# Tuning a minibinder against a Clostridium ferric uptake regulator

Target, a Fur-family ferric uptake regulator from Clostridium: MYTIDDIDYIRSKLKNNGYKLTRQRFQIINVINKNKKHMSIDEIYSKVKRKNIGLSTVYRNVIILEKVGILKCINISNSNYYEIECTGEHKVHVHAQCTECNKLIDIDESKLFKNWEIIMGKMEQNYNITVDSISMVVSSVCNKCSDSSDTWQDQIINK

Starting binder, 85 residues: EIKVLIDFEDDEATIEIRDDGKIIYIIEIDDDDDEDWPDVAILVVDLIKEGKSPEEIEESVKEFVKENNPDAKFTFRYIEDNQNQ

The two are predicted to dock like this:
Amino acid sequence: MYTIDDIDYIRSKLKNNGYKLTRQRFQIINVINKNKKHMSIDEIYSKVKRKNIGLSTVYRNVIILEKVGILKCINISNSNYYEIECTGEHKVHVHAQCTECNKLIDIDESKLFKNWEIIMGKMEQNYNITVDSISMVVSSVCNKCSDSSDTWQDQIINK
Amino acid sequence: EIKVLIDFEDDEATIEIRDDGKIIYIIEIDDDDDEDWPDVAILVVDLIKEGKSPEEIEESVKEFVKENNPDAKFTFRYIEDNQNQ
Repeated sequence: MYTIDDIDYIRSKLKNNGYKLTRQRFQIINVINKNKKHMSIDEIYSKVKRKNIGLSTVYRNVIILEKVGILKCINISNSNYYEIECTGEHKVHVHAQCTECNKLIDIDESKLFKNWEIIMGKMEQNYNITVDSISMVVSSVCNKCSDSSDTWQDQIINK
Repeated sequence: EIKVLIDFEDDEATIEIRDDGKIIYIIEIDDDDDEDWPDVAILVVDLIKEGKSPEEIEESVKEFVKENNPDAKFTFRYIEDNQNQ
């Protein structure tokens, strides 16, 4: 689901690069956004082919969407995958790492940090910079390590 | 907060308007050139924020659709569930 501001943002990104928000481009964005994780071209195509969107059309539009900054390309094992670019409210990636067991936990910043625009704005104003993204690793002790800290050698479930 | 869900089937766009997750309007329009659905969604949300009645919103959508595509068909549904304020 989208706010009107989300729709205007997507349309503006395309328009600023000479492109229109077509149904095909929006359907590709929808499929990736609904999937909540990265997708290959073939995976995107499998989700949209019954909408009469051909593979070459998917490829061309994904490249446009990456060019304009709506999608980000991730290369995994020599294969390209695409996900929604962190933009405006989603330029922030947060992980927590336990200092005792070293487990990484992906933190959903949308639930914990509502006003990242304010933080980025203060950085830009105070240091005369443009912030493209924020990547944060939070050092912590997970609850299992914390609950039995001093007397236990390993309270964390080794996964 | 007012959110929008858009789906496409053939030449039709379906626009669901939700307030705090609850569907309040469903609009279906013919939009074979992708010119109308974003502006219809924006129009409806703006009119909701202005406090317009469902009838006033429907009439505005009807006028917009007729001006941009006179042969287009549309449906407009207001989902009444304690929305009479």

The target site includes an N-terminal stretch (Met1 to Thr3), hydrophobic side chains (Ile4, Ile7, Leu21, Phe26) and charged ones (Asp5, Asp8, Arg11, Lys20, Arg23, Lys51). The binder meets it mainly with its first strand, an acidic loop and its first helix. Every structure and effect on binding here comes from computation, not experiment.

## 1. K3L

Problem: If the starting design acquires K3L, which way does binding move?

Solution: Probably nowhere. On the binder's first strand, Leu3 rests against target Met1 and Thr3 just as lysine does, suggesting that the charge matters little. Lys3 stays.

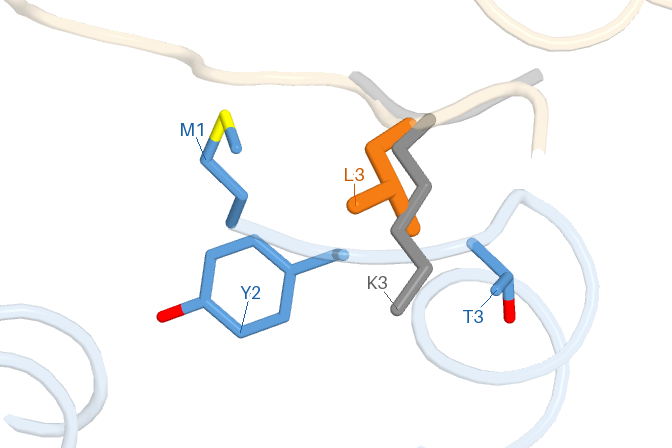
K3L beside target Met1, Tyr2 and Thr3, with the old side chain gray, the new one orange and target residues blue. Throughout, dashed lines are the polar contacts of just the one model drawn; the text goes by what most predictions agree on, which may be fewer bonds.

## 2. F8L, D34E, W37N

Problem: How would you characterise binding with F8L, D34E and W37N?

Solution: Predicted binding is severely impaired. In the starting binder, Phe8 and Trp37 both lean on target Phe26, while Asp34 pairs with target Arg23. The variant cannot be placed reliably. Lost aromatic packing is a plausible cause, though no swap is isolated.

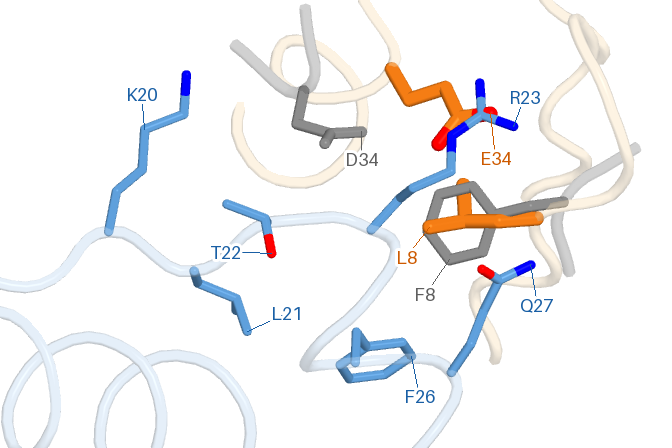
D34E and F8L, laid onto the earlier pose near target Thr22, Arg23, Phe26 and Gln27.

## 3. D11E

Problem: In your opinion, does D11E push affinity up or down?

Solution: Neither, by prediction. The binder's loop residue Asp11 only grazes target Arg23, and the longer glutamate forms a salt bridge with it. That bridge apparently adds little, so Asp11 stays.

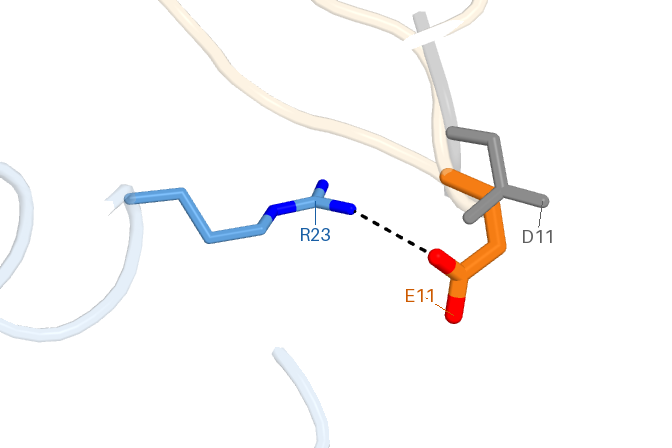
D11E beside target Arg23.

## 4. A41E

Problem: Were the binder to carry A41E, how would it fare?

Solution: Likely far worse than the starting design. Ala41, on the binder's first helix, just brushes target Ile4. The variant has no dependable pose, perhaps because a larger, charged group fits poorly beside that hydrophobic residue.

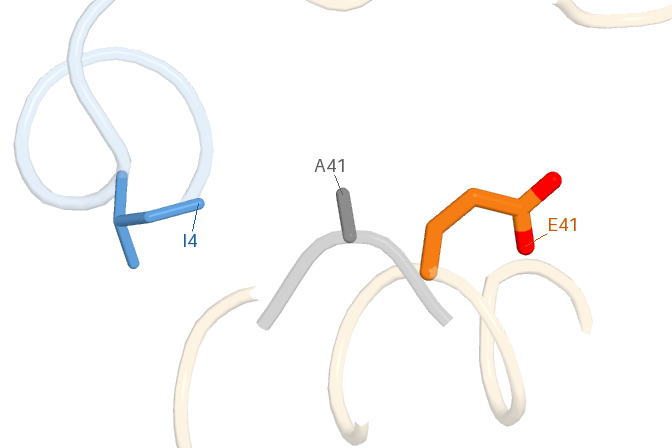
A41E, laid onto the earlier pose beside target Ile4.

## 5. D10G

Problem: If the binder acquires D10G, which way does binding move?

Solution: Upward, by prediction. This binder loop position hydrogen-bonds to target Arg23 through its backbone, so glycine keeps the bond, and binder Asp31 gains a backbone bond to the same arginine. Glycine's flexibility may help the loops settle around it. This becomes the best design so far.

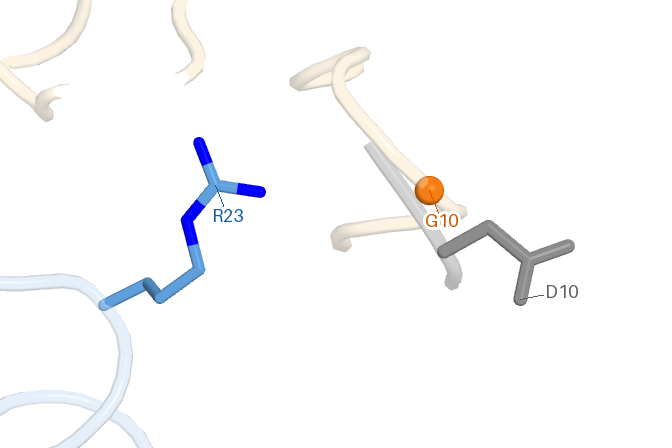
D10G beside target Arg23.

## 6. D32E, A41G, V45Q

Problem: What is the binding outcome of D32E, A41G and V45Q?

Solution: Greatly impaired binding is predicted. Beforehand, binder Asp32 skims target Arg23, while binder Ala41 brushes target Ile4 and Val45 packs against it. No trustworthy pose emerges. Glycine may loosen the helix and glutamine may spoil hydrophobic packing, but the effects cannot be separated.

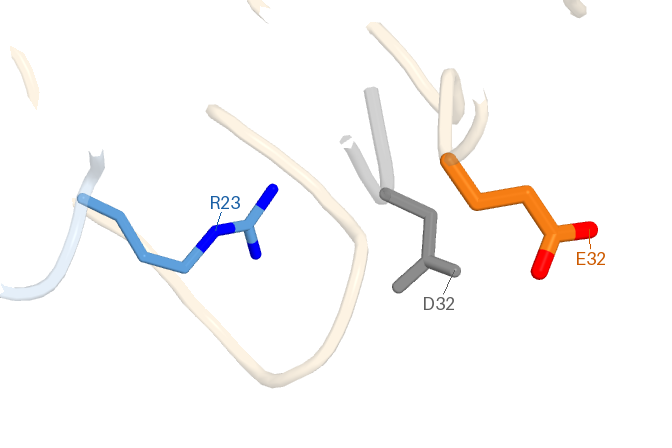
D32E, laid onto the earlier pose beside target Arg23.

## 7. E12D, D32E, A41K

Problem: Do you think E12D, D32E and A41K push affinity up or down?

Solution: Sharply down, as modelled. Binder Glu12 and Asp32 scarcely reach target Arg23, and both swaps keep their charge. The variant's placement is uncertain, but given A41E, a long, charged lysine near target Ile4 is the natural suspect.

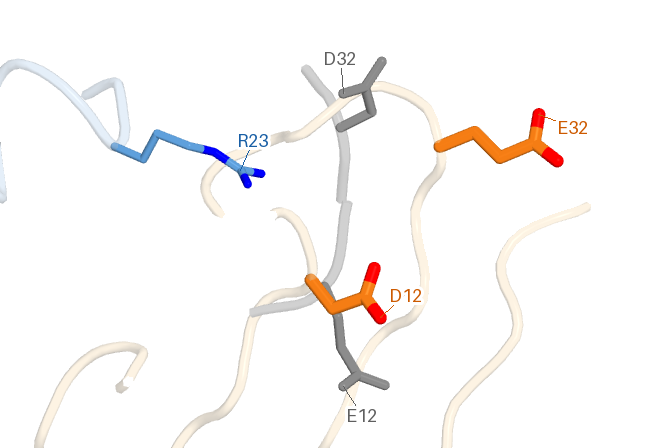
D32E and E12D, laid onto the earlier pose near target Arg23.

## 8. L5E, R18Y, I42R

Problem: With L5E, R18Y and I42R, how would the binder compare with the best design so far?

Solution: Likely better. On the binder's strands, Glu5 and Tyr18 keep their predecessors' packing against target Met1, and Glu5 adds a hydrogen bond to its backbone. On the helix, Arg42 touches target Ile4 as isoleucine does, and also forms salt bridges with target Asp5 and Asp8. Its long stem and charged tip seem suited to this mixed surface. All three swaps carry forward, sharing the credit.

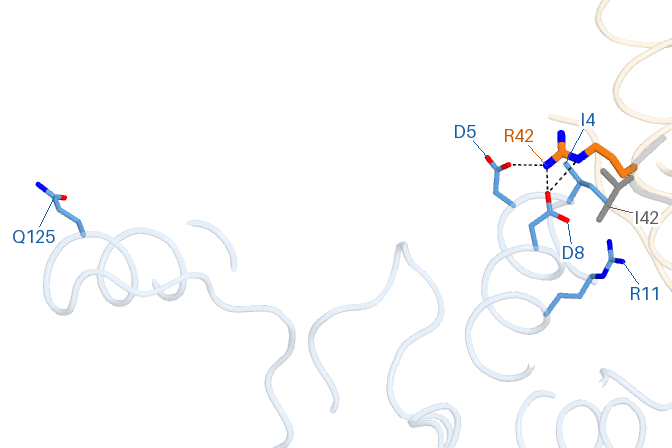
I42R with target Ile4, Asp5, Asp8 and Arg11.

## 9. Y18E

Problem: Suppose the best design so far acquires Y18E: where does binding go?

Solution: Downward, by prediction. Binder Glu18 still touches target Met1, but a ring may cushion methionine better. Elsewhere, the binder gains bonds to target Lys51 and loses loop hydrogen bonds to target Lys20 and Arg23, so the cause may not be local. Tyr18 stays.

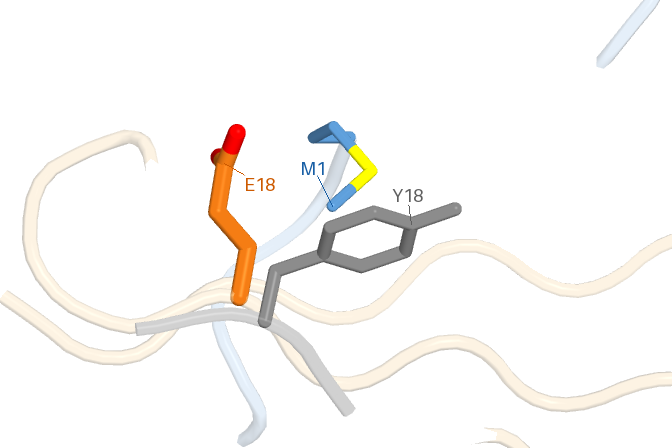
Y18E beside target Met1.

## 10. V4R, F8N, V45Y

Problem: How would you characterise binding with V4R, F8N and V45Y?

Solution: Computed binding is badly impaired. Before the swaps, binder Val4 pairs backbones with target Tyr2, binder Phe8 lies against target Arg23 and Gln27, and binder Val45 meets target Ile4. No reliable complex results, possibly because these hydrophobic positions take poorly to added polarity or bulk.

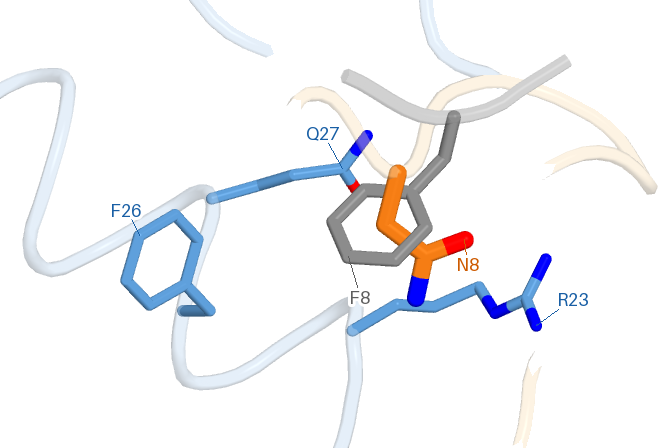
F8N, laid onto the earlier pose near target Arg23, Phe26 and Gln27.

## 11. R42M

Problem: In your view, does R42M raise or lower affinity?

Solution: It lowers predicted affinity. Binder Met42 packs broadly, against target Ile4, Ile7, Asp8 and Arg11, but gives up the salt bridges to target Asp5 and Asp8. Extra packing apparently cannot replace charge pairing, and Arg42 stays.

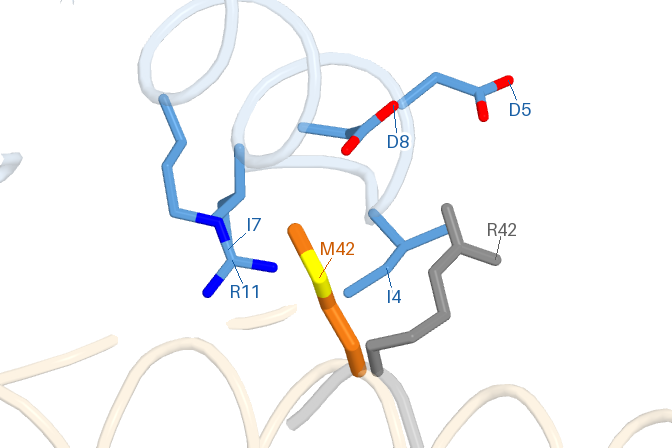
R42M among target Ile4, Asp5, Ile7, Asp8 and Arg11.

## 12. V4K, R42Q, V45D

Problem: Were the binder to carry V4K, R42Q and V45D, how would it fare?

Solution: Likely far worse than the best design so far. Charges replace the binder's valines beside target Tyr2 and Ile4, while neutral glutamine cannot form salt bridges with target Asp5 and Asp8. Any of these could contribute, and there is no firm pose to consult.

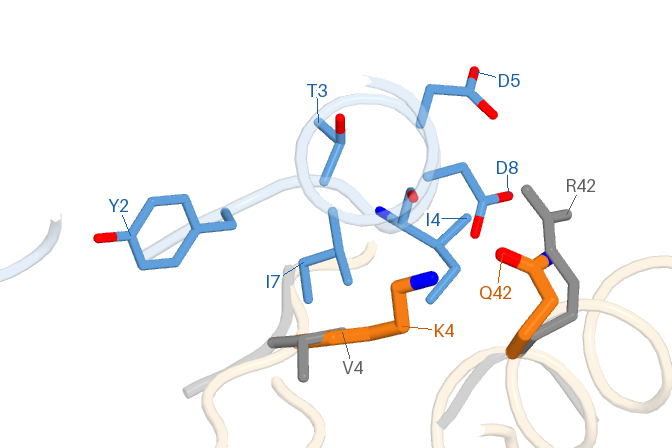
R42Q and V4K, laid onto the earlier pose near target Tyr2, Ile4, Asp5 and Asp8.

## 13. F8H, D11N, W37F

Problem: If the binder acquires F8H, D11N and W37F, which way does binding move?

Solution: Steeply downward, by prediction. Beforehand, binder Trp37 covers target Leu21 and Phe26, while binder Phe8 presses on target Arg23 and Asp11 hardly reaches it. The variant finds no convincing placement, hinting that simply keeping rings at positions 8 and 37 is not enough.

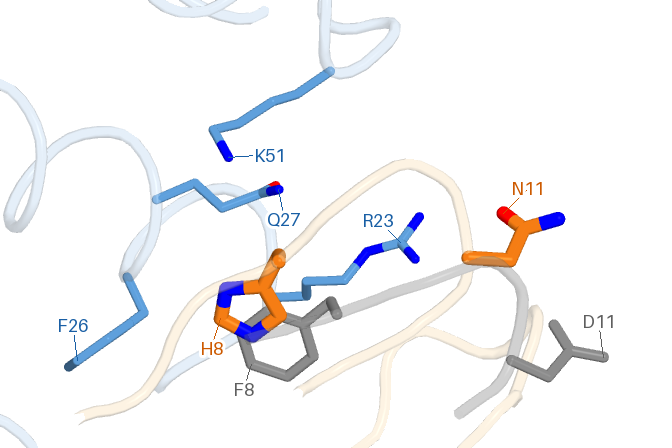
F8H and D11N near target Arg23, Phe26, Gln27 and Lys51.

## 14. I2K, E5Q, D39Y

Problem: What is the binding outcome of I2K, E5Q and D39Y?

Solution: Modelled binding is heavily impaired. Binder position 2 remains marginal, but Gln5 loses glutamate's hydrogen bond and most of its contact with target Met1. Binder Tyr39 trades aspartate's salt bridge with target Arg11 for a hydrogen bond and packing. Losing either acid could explain the drop.

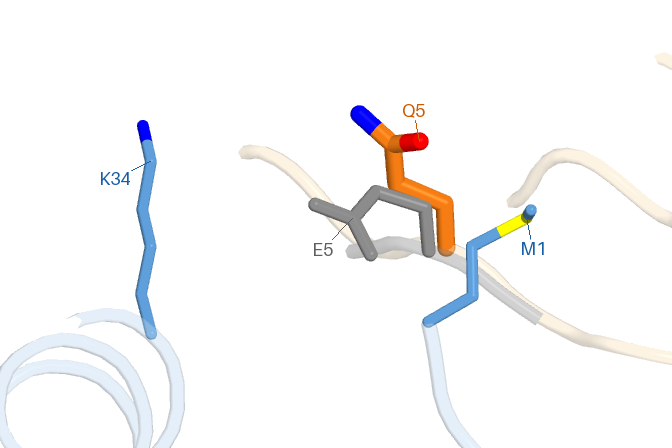
E5Q near target Met1 and Lys34.

## 15. E12M, D32P, P38V

Problem: Would you say E12M, D32P and P38V push affinity up or down?

Solution: Up, as predicted. On the binder's helix, Val38 keeps proline's contact with target Arg11 and adds target Ile7. Binder Pro32 makes a backbone hydrogen bond to target Arg23, which aspartate only skims, while Met12 has no lasting contact. Elsewhere, binder Glu9 and Asp11 gain salt bridges to target Lys51 and Arg23, respectively, though binder Phe8 leaves target Phe26. Added hydrophobic packing and a stiffer loop may both help. All three swaps carry forward.

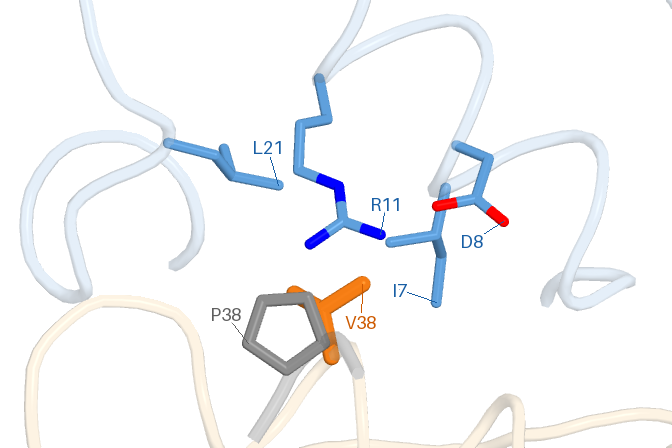
P38V among target Ile7, Asp8, Arg11 and Leu21.

## 16. D31E, V38Y, R42Q

Problem: With D31E, V38Y and R42Q, how would the binder compare with the best design so far?

Solution: Likely far worse. Binder Tyr38 adds packing against target Ile4 and a hydrogen bond to target Asp8. However, binder Glu31 loses the salt bridge to target Arg23, and Gln42 loses those to target Asp5 and Asp8. The lost charge pairs probably outweigh the new contacts.

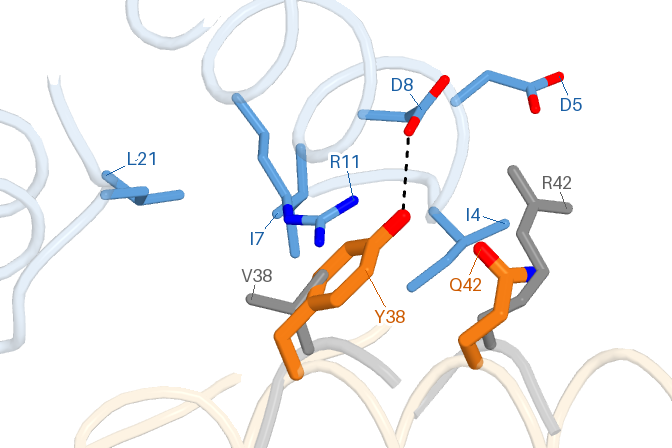
V38Y and R42Q near target Ile4, Asp5, Ile7, Asp8 and Arg11.

## 17. R42L

Problem: Suppose the best design so far acquires R42L: where does binding go?

Solution: Far downward, by prediction. Binder Leu42 still touches target Ile4 but cannot pair with target Asp5 and Asp8, and binder Val38 slips off target Ile7. As with methionine, the missing positive charge seems costly, so Arg42 stays.

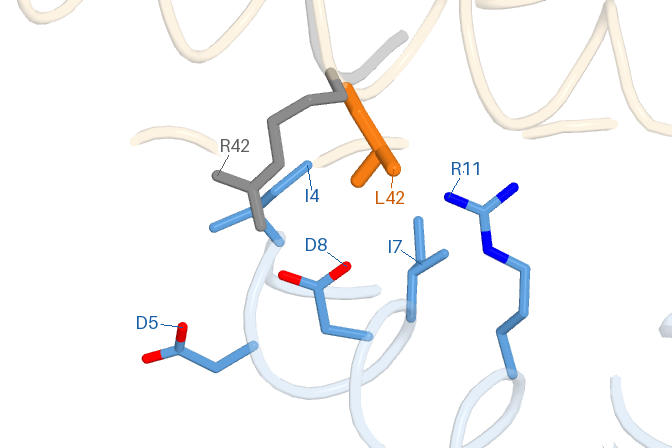
R42L among target Ile4, Asp5, Ile7, Asp8 and Arg11.

## What this target wants

Design 15 is the overall best, with a confidently modelled interface and far better predicted binding than the start. It carries L5E, D10G, E12M, R18Y, D32P, P38V and I42R.

Its sequence: EIKVEIDFEGDMATIEIYDDGKIIYIIEIDDPDDEDWVDVARLVVDLIKEGKSPEEIEESVKEFVKENNPDAKFTFRYIEDNQNQ

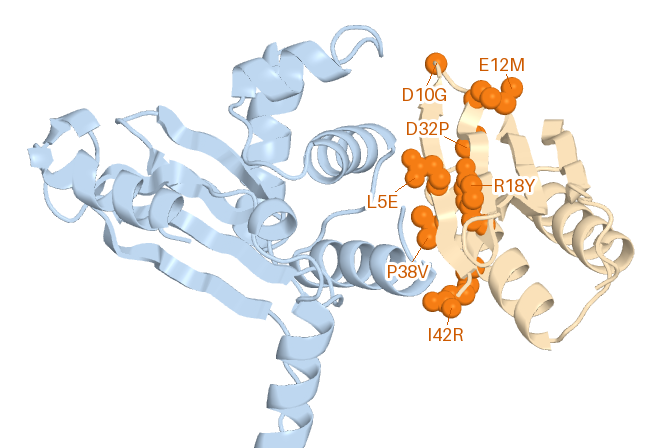
The whole final complex, with the target pale blue, the binder pale orange and side chains that differ from the start as orange spheres.

The predictions most clearly favor arginine at binder position 42, where it lies against target Ile4 and pairs with target Asp5 and Asp8. Single swaps also favor binder Gly10 over aspartate near target Arg23, Tyr18 over glutamate against target Met1, and small Ala41 over glutamate beside target Ile4.

Grouped swaps give less certain guidance. On the binder's first strand, they favor Val4 and Glu5 along the target's N-terminus, and Phe8 against target Arg23 and Gln27. On its helix, they favor hydrophobic Trp37, Val38 and Val45 over target Leu21, Phe26, Ile7 and Ile4, plus acidic Asp39 facing target Arg11. In the preceding loop, they favor acidic Asp31 and rigid Pro32 near target Arg23.

The predictions argue against shrinking the binder's aromatics at 8 and 37, putting polar or charged groups at 4, 41 and 45, and trading the salt bridges of Arg42 for extra packing.